# Mutating an antibody Fv against an AAA+ ATPase domain-containing protein

The target is an AAA+ ATPase domain-containing protein from Actinomycetota.

Target sequence: MAIVSATGLGLRTRRGWVFRDVTLAVEPGELLALTGPAGSGRSSLLLALAGHFRTTTGGHELTGRAGIGYVPGLNEPERGLTAAEHVRERLLLLGQRPRGRGVFANRATELLADLPLDEATLGRDLTPYQRQRLMLRLAELPHGAGEPALIVADDVDAGLDTAERAWLWRSLEDLAEQGRAVVVTCREPAGKATEYPMENR

Starting Fv, numbered sequentially along each chain: VH: EVQLQESGPSLVKPSQTLSLTCSVTGDSIDDPLVSWIRKFPGNKLEYMGYINYGGSTNYHPSLKSRISITRDTSKNQYYLQLNSVTTEDTATYYCASRPRPVWGAGTTVTVSS VL: DIVLTQSPATLSVTPGDSVSLSCRASQSVYSYLHWYQQKSHESPRLLIKYASIRASGIPSRFSGSGSGTDFTLSINSVETEDFGMYFCQQSYAAPSTFGGGTKLEIK

The two are predicted to dock like this:
């Protein structure tokens, strides 16, 4: 069954439609890429699918919770915090309190271990690739009794060189392989991503 | 495709240092994390530690005083050093990299006089 | 450190039987629990990742369930090639730890 679905979904403002007549579904294990020109509503649709705000028309269903990765202007690393501090802060906000002396720090260490960054790296010093990887890792963390069923991230291929693009798409595929639905915006989808091209309205 | 292979001595005397090499071949992982795991004769597995992208290490607390994991990125080799071994360190030693479970074939080390 | 306790230590069965193996964590590891199979003279083989997701190429007779502290690996209709050791592993917090293993052997 789909993790997230939209049926004729639309968002209208005074200046017209941001997007309209969007019909899609994302199953567990699927990676969907929203493409299209600037101003076509990709980020708005991404956030609408994650349940971030109400839409105007159509239907939206989300089974479980969404984790939101990097979204320029909305969800970004704090410039003055280290990567480790980001993880520790997120764990506190999510109510994750591993028991035992030092286990909290050991959780943060494990979460950062396989990322291509030093845990002491400040948010302002993260490369675009490192920023995406950190924010995705924060987005996947469980809340309460469960893990997010949907992961969303914006503008995932911006500022990446050829090798970084390949590694990013592989990391997104890995998230989907955990049984999640993954929805991103990008300029040029790669890997096993299914493309949903957005059009002007 | 990434492949890992362990190499080193099959016999080490007590009180000496055990030194093993993990050679990594095939397509490079942009951010390799290499772990060492050992399996004791009773089929118990122990995660010994790892070395990550930045060269930072994390070691099992019981081994912290005598273990060292290092690397030579120019040779794409990763090293395990375990000091002051005893017969209880007799085990099959594996290296593994992420994404898991990319494992080497293992190398059996006996600690005996 | 998070302790994983596997039971039973040994399970003797006839091919065709269905079995369940238990792994209990000393604290919640959410879904960061994985199952490995290890046959004699082989490297460990990942069976189930994240509690319930079969790894690529793993037969459908293997399934995993549970979350938090209590996890189960199920083998529906054991085949002769399934005999060997089974380990659970947590990747929730460093250091990663393994359970003590369950030996699946022919009756």
């Amino acid at each position: 069954m789909a993790i997230v679905s939209a049926t004729g979904l639309g968002l209208r403002t005074r200046r017209g439609w941001v997007f309209r007549d969007v019909t899609l579904a994302v199953e567990p294990g699927e990676l969907l890429a929203l493409t299209g020109p600037a101003g076509s509503g990709r980020s708005s649709l991404l956030l609408a699918l994650a349940g971030h705000f109400r839409t105007t028309t159509g239907g939206h269903e989300l089974t479980g919770r969404a984790g939101i990765g990097y979204v320029p202007g909305l969800n970004e690393p704090e410039r003055g915090l280290t990567a480790a501090e980001h993880v520790r802060e997120r764990l506190l906000l999510l109510g994750q309190r591993p028991r035992g002396r030092g286990v909290f720090a050991n959780r943060a260490t494990e979460l950062l271990a396989d990322l291509p960054l030093d845990e002491a790296t400040l948010g302002r010093d993260l490369t675009p690739y490192q920023r995406q990887r950190l924010m995705l890792r924060l987005a996947e963390l469980p809340h309460g009794a469960g893990e997010p069923a949907l992961i969303v991230a914006d503008d995932v291929d911006a500022g990446l060189d050829t090798a970084e693009r390949a590694w990013l798409w592989r990391s997104l595929e890995d998230l989907a392989e955990q049984g999640r639905a993954v929805v991103v915006t990008c300029r040029e989808p790669a890997g096993k991503a299914t493309e949903y091209p957005m059009e002007n309205r | 495709e990434v492949q890992l292979q362990e190499s080193g001595p099959s016999l080490v005397k007590p009180s000496q240092t055990l030194s093993l090499t993990c050679s990594v071949t095939g397509d490079s992982i942009d951010d390799p994390l290499v772990s060492w795991i050992r399996k004791f004769p009773g089929n118990k597995l122990e995660y010994m530690g790892y070395i990550n992208y930045g060269g930072s290490t994390n070691y099992h607390p019981s081994l912290k005083s005598r273990i060292s994991i290092t690397r030579d990125t120019s040779k794409n080799q990763y090293y395990l050093q375990l000091n002051s071994v005893t017969t209880e360190d007799t085990a099959t030693y594996y290296c593994a990299s992420r994404p898991r479970p990319v494992w080497g074939a293992g190398t059996t080390v006996t600690v005996s006089s | 450190d998070i302790v994983l306790t596997q039971s039973p230590a040994t399970l003797s069965v006839t091919p065709g039987d269905s079995v369940s193996l238990s792994c209990r964590a000393s604290q919640s590891v959410y879904s960061y629990l994985h199952w490995y199979q290890q046959k004699s003279h082989e490297s460990p083989r990942l069976l189930i990742k994240y509690a319930s997701i079969r790894a690529s190429g793993i037969p459908s007779r293997f399934s995993g369930s549970g979350s938090g502290t209590d996890f189960t690996l199920s083998i529906n209709s054991v085949e002769t090639e399934d005999f060997g050791m089974y380990f659970c592993q947590q990747s929730y917090a460093a250091p990663s730890t393994f359970g003590g293993g369950t030996k699946l052997e022919i009756k």

All structures and binding effects described here are computed predictions, not experimental measurements.

## Trial 1

The mutations are VH Asp30→Glu/Tyr50→Trp. Asp30, in CDR-H1, rests against target Trp167, and Tyr50, in CDR-H2, against target Ala113.

Predicted binding is stronger, and both are carried forward. VH Glu30 keeps the Trp167 contact while adding a hydrogen bond to target Tyr129 and a salt bridge to Arg133. VH Trp50 covers target Thr109 and Ala113 and hydrogen-bonds to Glu110. Together these additions apparently outweigh lost hydrogen bonds from VL Gln27 and Ala94.

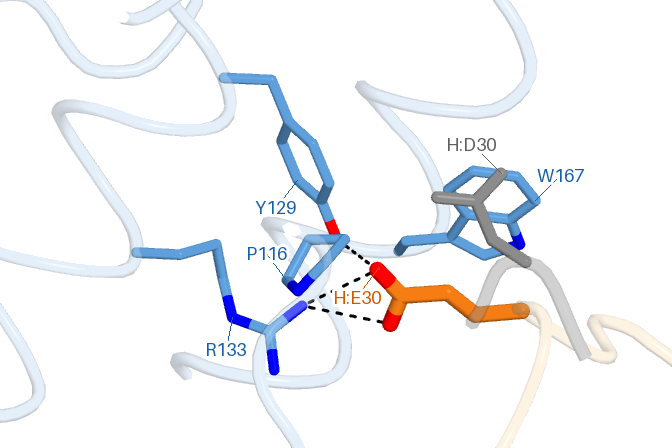
VH Asp30→Glu near target Tyr129, Arg133 and Trp167, with the old side chain gray, the new one orange and target residues blue. These views use one predicted model apiece and draw its polar contacts as dashes; the text counts only contacts that most of the models share.

## Trial 2

This trial combines VH Asn58→Ser with VL Tyr32→Lys. Asn58 has no lasting contact, whereas Tyr32, in CDR-L1, hydrogen-bonds to target Gln96 and lies against Arg107.

The result is a predicted gain, and this becomes the best design so far. The Fv repositions, and VL Lys32 forms a salt bridge with target Glu147, though it also approaches positively charged Arg180. VH Ser58 makes no stable contact here. Charge pairing is a plausible contributor, as is added packing by VH Glu30, VH Trp50 and VL Tyr30.

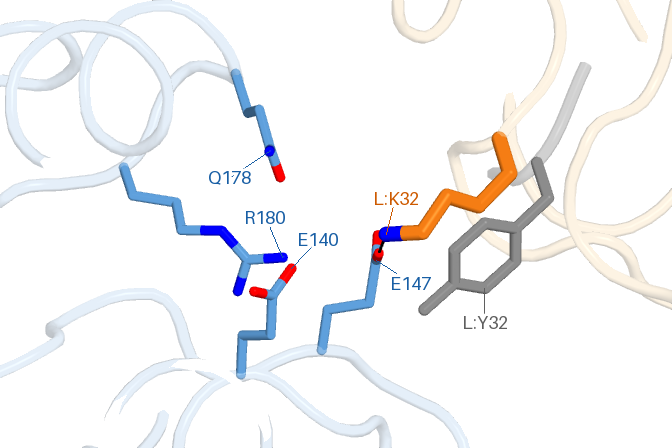
VL Tyr32→Lys among target Glu140, Glu147 and Arg180, with the old binder superposed on the new pose.

## Trial 3

In VH Tyr53→Pro/Arg100→Leu, the original tyrosine touches target Pro116 and Leu117. The arginine, in CDR-H3, forms a salt bridge with target Asp174 and lies against Arg170 despite their like charges.

The pair is computed to be unfavorable and is dropped. VH Pro53 reaches only Pro116, Leu100 engages nothing, and Trp50 loses target Glu110. New contacts elsewhere evidently do not compensate for the missing ion pair and aromatic surface.

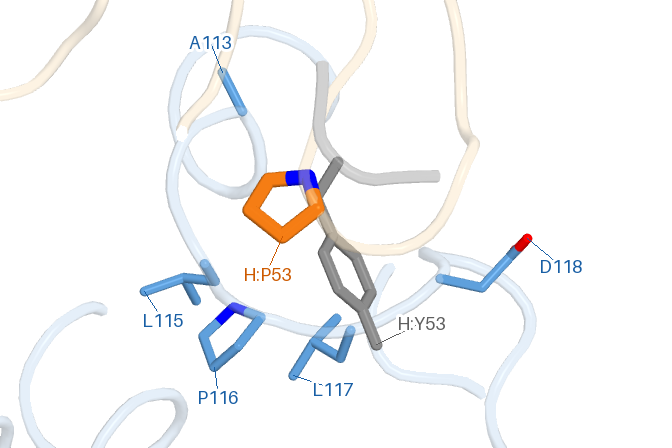
VH Tyr53→Pro beside target Pro116, Leu117 and Asp118.

## Trial 4

VL Tyr92→Arg/Ala93→Gln alters CDR-L3. Tyr92 hydrogen-bonds to target Gln96, packs against Arg107 and binds that arginine through its own backbone. Ala93 only grazes Arg107.

A large predicted loss rules out the pair. VL Arg92 gives up those interactions and places a positive charge beside Arg107, so repulsion is a likely factor. VL Gln93 finds no partner, and the salt bridge from VH Arg100 to target Asp174 also disappears.

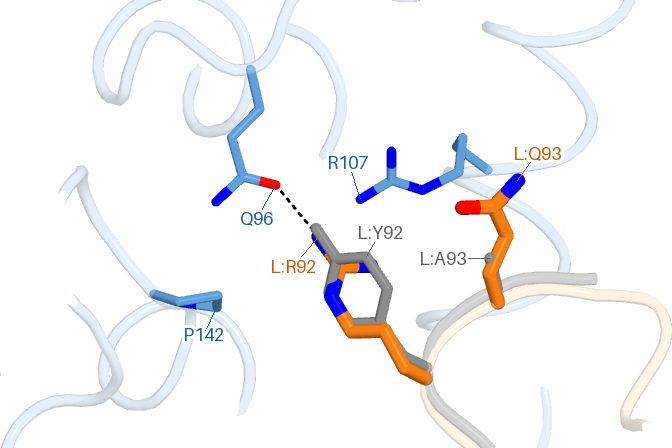
VL Tyr92→Arg/Ala93→Gln near target Gln96, Arg107 and Pro142.

## Trial 5

VH Arg98→Asn accompanies VL Ser31→Tyr. Arg98 brushes target Glu110 and Ala113, while Ser31 hydrogen-bonds to target Glu147 through both backbone and side chain.

Predicted binding is much weaker, and neither is kept. VH Asn98 has no stable contact, and VL Tyr31 merely skims target Gln178. A bulky ring probably cannot reproduce serine's short-range grip on Glu147, although removing a positive charge near Glu110 may also matter.

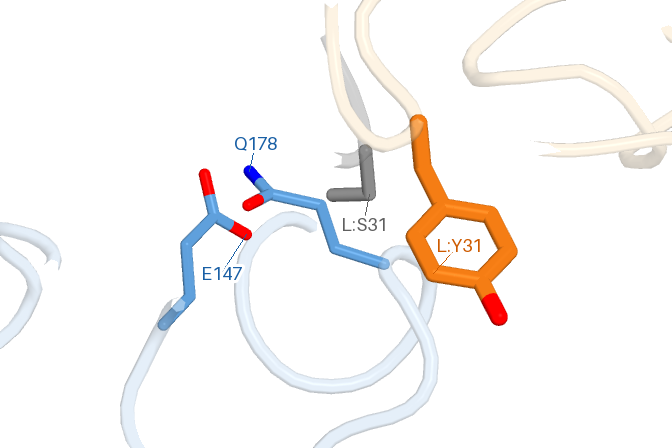
VL Ser31→Tyr with target Glu147 and Gln178.

## Trial 6

The mutations are VL Tyr30→Ile/Tyr50→Lys. Tyr30 lies along a target loop at Pro142, Gly146 and Glu147, and Tyr50, in CDR-L2, rests on target Gln178.

This combination is predicted to be damaging and is set aside. In a shifted pose, VL Ile30 makes only glancing contacts. VL Lys50 pairs with target Glu140 and hydrogen-bonds to Gln178, but sits near Arg180. VH loses its bonds to target Glu110 and Asp174, suggesting that one new salt bridge cannot offset poorer overall seating.

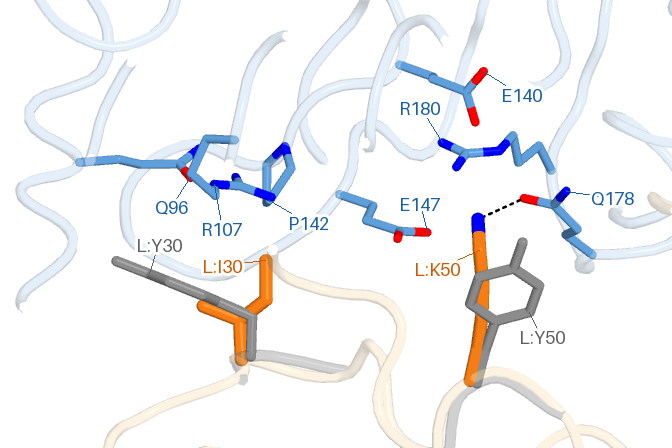
VL Tyr30→Ile/Tyr50→Lys around target Glu140, Pro142, Gln178 and Arg180, with the old binder superposed on the new pose.

## Trial 7

VH Asp31→Pro is paired with VL Tyr92→Phe. Asp31 scarcely reaches target Pro116, while Tyr92 engages target Gln96 and Arg107.

The pair is predicted to be tolerated, with no real gain, so the best design so far stands. VH Pro31 has no stable contact. VL Phe92 loses the Gln96 hydrogen bond but retains the packing and backbone bond to Arg107. In light of trial 4, the ring seems more useful than its hydroxyl.

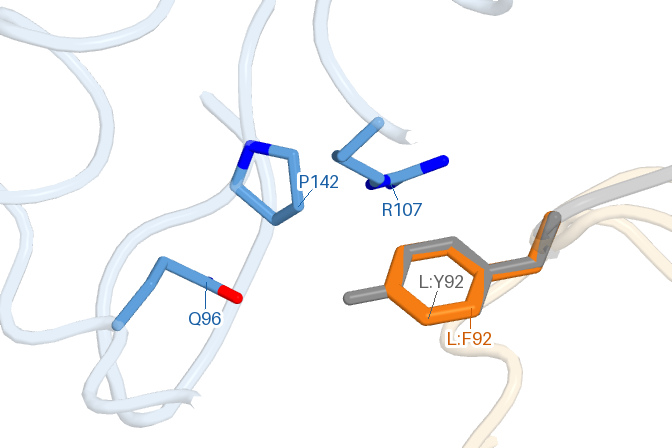
VL Tyr92→Phe near target Gln96 and Arg107.

## Trial 8

This trial joins VH Arg100→Leu to VL Tyr50→Asp. The arginine contacts target Arg170 and Asp174, and the tyrosine lies against target Gln178.

The pair is computed to be strongly unfavorable and is discarded. Neither replacement holds a contact, the Fv shifts, and VH Trp50 separates from target Glu110. Removing a support from each chain probably unseats the binder, despite new hydrogen bonds from CDR-H2 and CDR-L3.

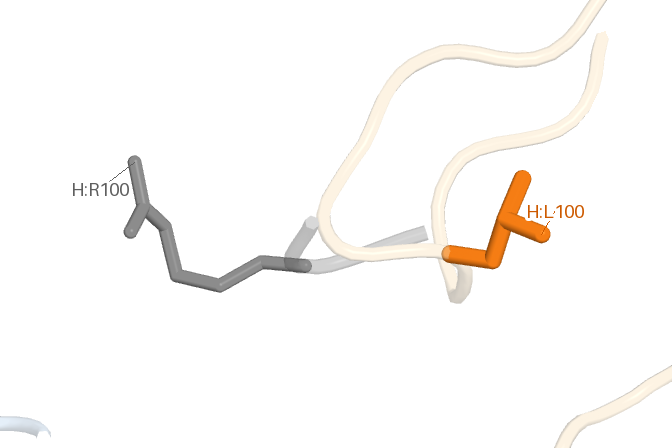
VH Arg100→Leu, with the old binder superposed on the new pose and no target residue near enough to show.

## Trial 9

VH Asp31→Phe and VL Ile53→Phe replace two lightly engaged residues. Asp31 grazes target Pro116, and Ile53, in CDR-L2, skims target Glu177, Gln178 and Gly179.

The pair is predicted to be advantageous and joins the best design so far. VH Phe31 packs against both Pro116 and target Trp167, while VH Glu30 leaves Pro116. VL Phe53 settles onto target Gly29 and the Glu177–Gly179 stretch. Broad rings likely fill space that the smaller residues left open, helped on the VL side by glycines that expose the target backbone.

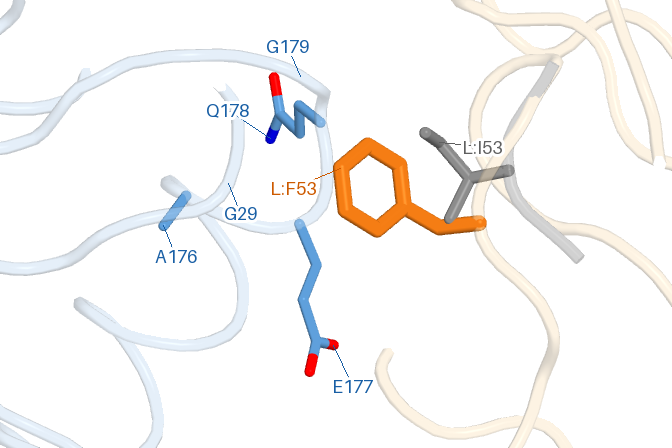
VL Ile53→Phe beside target Gly29, Glu177, Gln178 and Gly179.

## Trial 10

Next comes VH Glu30→Asp/Gly54→Pro. Glu30 now touches only target Trp167, and Gly54, in CDR-H2, has no lasting contact.

Predicted binding is essentially unchanged, and neither mutation is adopted. VH Asp30 packs against Trp167 and hydrogen-bonds to it, Pro54 meets target Asp118, and Phe31 reaches target Tyr129. The extra contacts bring no evident benefit, and either acidic residue appears acceptable at VH 30.

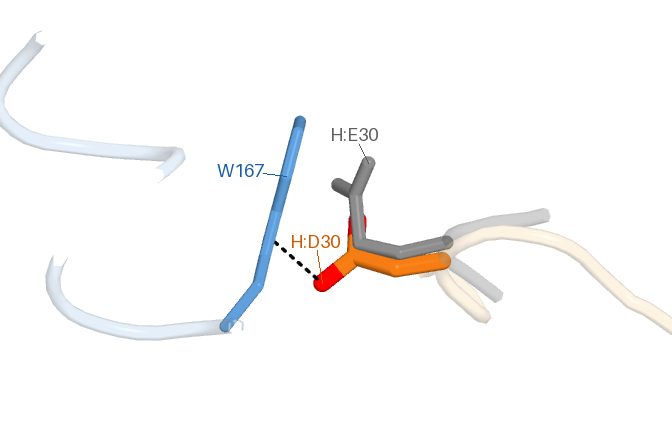
VH Glu30→Asp next to target Trp167.

## Trial 11

VH Phe31→Leu is combined with VL Ser31→Asp. The phenylalanine spans target Pro116 and Trp167, and the serine holds target Glu147 by backbone and side-chain hydrogen bonds.

The outcome is a large predicted loss, so both original residues stay. VH Leu31 engages neither partner, and VL Asp31 replaces the hydrogen bonds with a negative charge beside Glu147. The pose shifts, and VH Trp50 loses target Glu110. Reduced packing and carboxylate repulsion could both contribute.

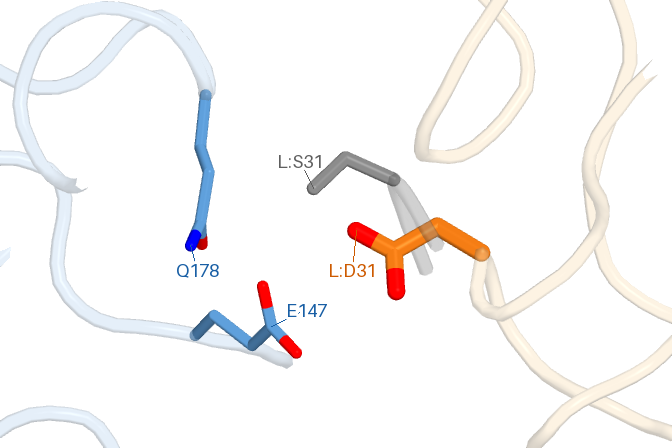
VL Ser31→Asp with target Glu147 and Gln178.

## Trial 12

VH Pro32→Asp and VL Ser91→Gly change residues in CDR-H1 and CDR-L3 that have no persistent contact with the target.

Predicted binding falls sharply, and the pair is rejected. Neither new residue engages the target, but the Fv moves. VH Arg98 gains a salt bridge to target Asp114, while VH Trp50 and Ser58 lose hydrogen bonds to Glu110. Direct contacts at the mutated sites offer no explanation; altered loop shape is one possibility.

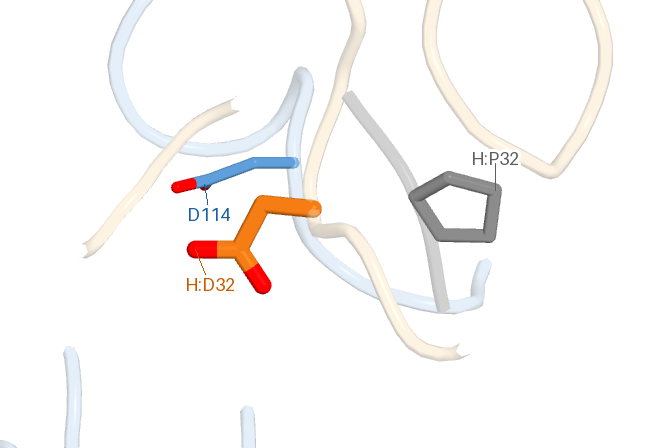
VH Pro32→Asp near target Asp114, with the old binder superposed on the new pose.

## Trial 13

Here VH Gly54→Pro accompanies VL Ser91→Gly. Neither original residue consistently touches the target.

The pair is computed to be about neutral and is not carried forward. VH Pro54 again meets target Asp118, and VL Gly91 remains unengaged. Because Gly91 is tolerated here, VH Pro32→Asp is the likelier cause of the predicted loss in trial 12, perhaps because proline constrains CDR-H1.

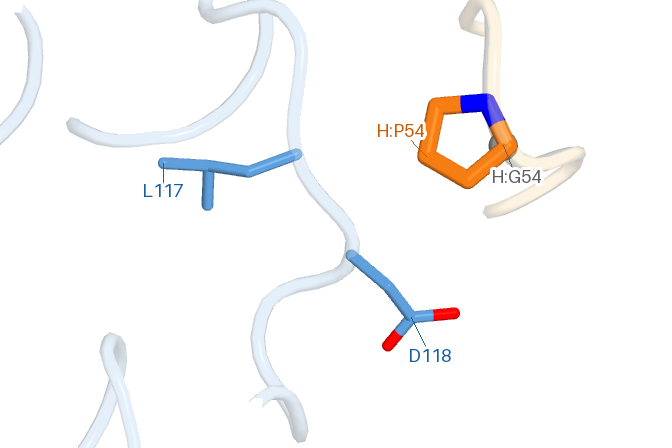
VH Gly54→Pro beside target Leu117 and Asp118.

## Trial 14

The mutations are VL Ser31→Leu/Phe53→Tyr. Ser31 hydrogen-bonds to target Glu147, and Phe53 covers target Gly29 and Glu177 through Gly179.

Predicted binding is weaker, leaving the best design so far in place. VL Leu31 loses the Glu147 bonds and only brushes target Gln178, while Tyr53 retains just Glu177 and Gly179. VL Tyr92 also loses its backbone bond to target Arg107. The result again suggests that VL 31 needs a small hydrogen-bond donor, though the added hydroxyl at VL 53 may share responsibility.

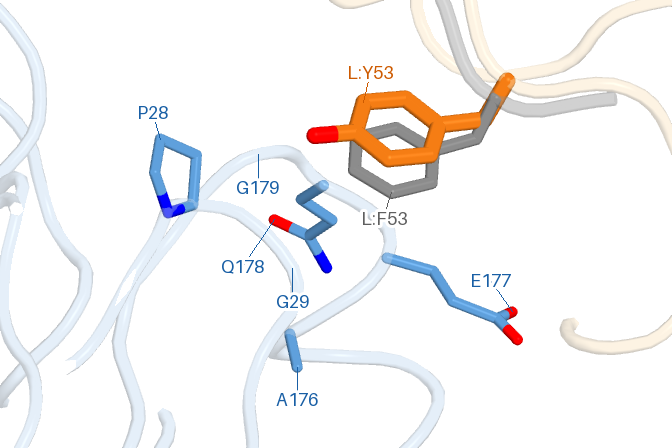
VL Phe53→Tyr near target Gly29, Glu177, Gln178 and Gly179.

## Trial 15

VH Leu33→His is tested with VL Tyr30→Leu. Leu33 rests on target Ala113 and Asp114. Tyr30 covers target Pro142, Gly146 and Glu147 and now hydrogen-bonds to the Gly144 backbone.

A predicted loss follows, and both are dropped. VH His33 preserves leucine's contacts, but VL Leu30 keeps only Glu147. VH Trp50 and VL Ser31 each lose a hydrogen bond too. Like isoleucine earlier, leucine probably lacks the flat surface and hydroxyl that suit this glycine-rich target loop.

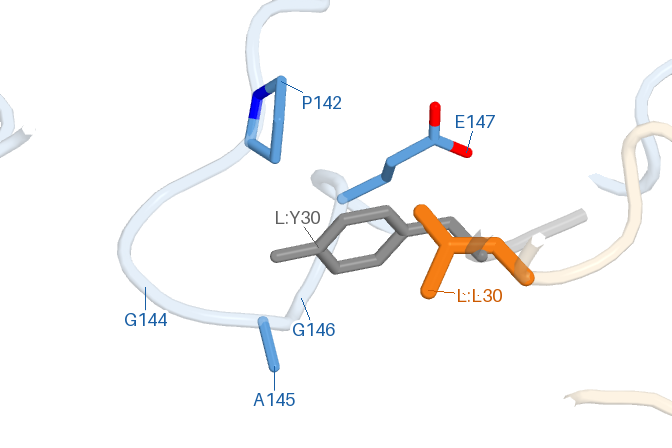
VL Tyr30→Leu along the target loop from Pro142 to Glu147.

## Trial 16

VH Glu30→Asp/Trp50→Tyr restores two starting residues. Glu30 touches target Trp167, while Trp50 packs against target Glu110 and Ala113 and hydrogen-bonds to the glutamate.

The reversal is computed to be unfavorable and is not retained. VH Asp30 keeps Trp167 and adds bonds to target Tyr129 and Arg133, but Tyr50 contacts only Ala113. Since Asp30 is tolerated in trial 10, losing the indole and its bond to Glu110 is the likelier cause.

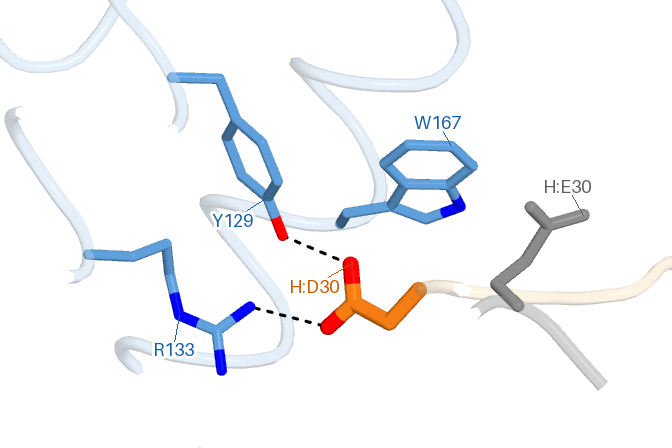
VH Glu30→Asp with target Tyr129, Arg133 and Trp167.

## Trial 17

VL Tyr30→Leu/Ser31→Tyr changes neighboring residues. Tyr30 spans the target's Pro142–Glu147 loop, and Ser31 hydrogen-bonds to Glu147.

The pair is predicted to be damaging and is discarded. VL Leu30 touches only Glu147, Tyr31 finds no stable partner, and VH Trp50 loses its hydrogen bond to target Glu110. Moving the ring one position along apparently replaces neither tyrosine's packing nor serine's bonds.

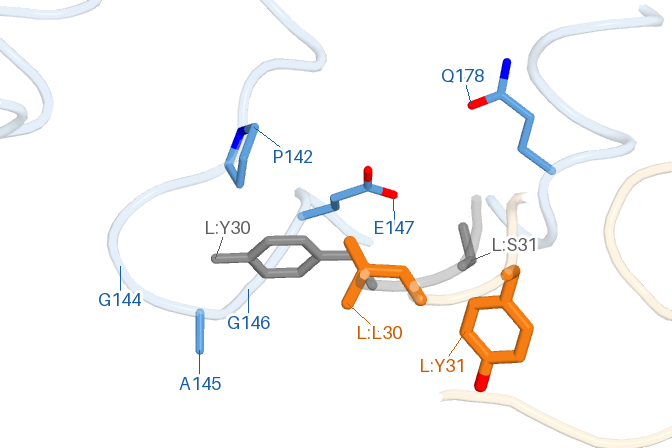
VL Tyr30→Leu/Ser31→Tyr near the target's Pro142–Glu147 loop and Gln178.

## The best design

The design from trial 9 is best overall, with a confidently modelled interface and much stronger predicted binding than the starting Fv. It carries VH Asp30→Glu/Asp31→Phe/Tyr50→Trp/Asn58→Ser and VL Tyr32→Lys/Ile53→Phe.

Final sequence: VH: EVQLQESGPSLVKPSQTLSLTCSVTGDSIEFPLVSWIRKFPGNKLEYMGWINYGGSTSYHPSLKSRISITRDTSKNQYYLQLNSVTTEDTATYYCASRPRPVWGAGTTVTVSS VL: DIVLTQSPATLSVTPGDSVSLSCRASQSVYSKLHWYQQKSHESPRLLIKYASFRASGIPSRFSGSGSGTDFTLSINSVETEDFGMYFCQQSYAAPSTFGGGTKLEIK

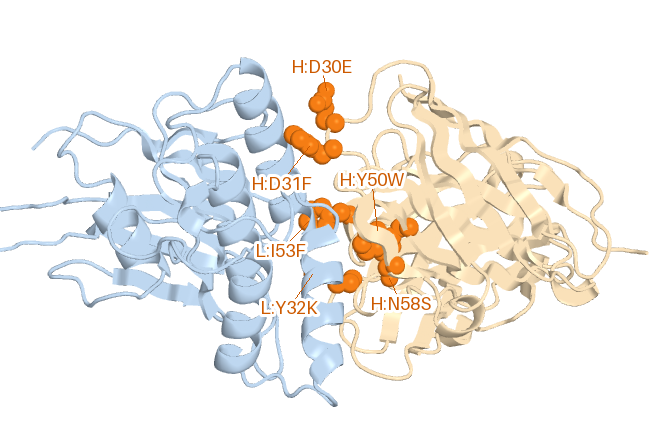
The final complex, with the target pale blue, the binder pale orange and side chains that differ from the start as orange spheres.

## What this target wants from a binder

Because mutations come in pairs, preferences at single positions are inferred. The predictions favor broad aromatic side chains: VH Phe31 across target Pro116 and Trp167, VH Trp50 over Glu110 and Ala113, VL Tyr30 along the Pro142–Glu147 loop, VL Tyr50 on Gln178, and VL Phe53 against Gly29 and Glu177–Gly179. VL 92 accepts tyrosine or phenylalanine beside target Arg107, and VH 30 accepts either acid beside Trp167.

They also favor donors and positive charges facing the target's carboxylates. VL Ser31 and Lys32 hold Glu147, VH Trp50 and Ser58 hydrogen-bond to Glu110, VH Arg100 pairs with Asp174, and VL framework Lys49 pairs with Glu177.

The predictions disfavor acidic or bulky residues at VL 31, arginine at VL 92, leucine at VH 100, and aliphatic replacements for the rings at VL 30 and VH 31. They also argue for keeping VH Pro32, even though it makes no lasting contact with the target.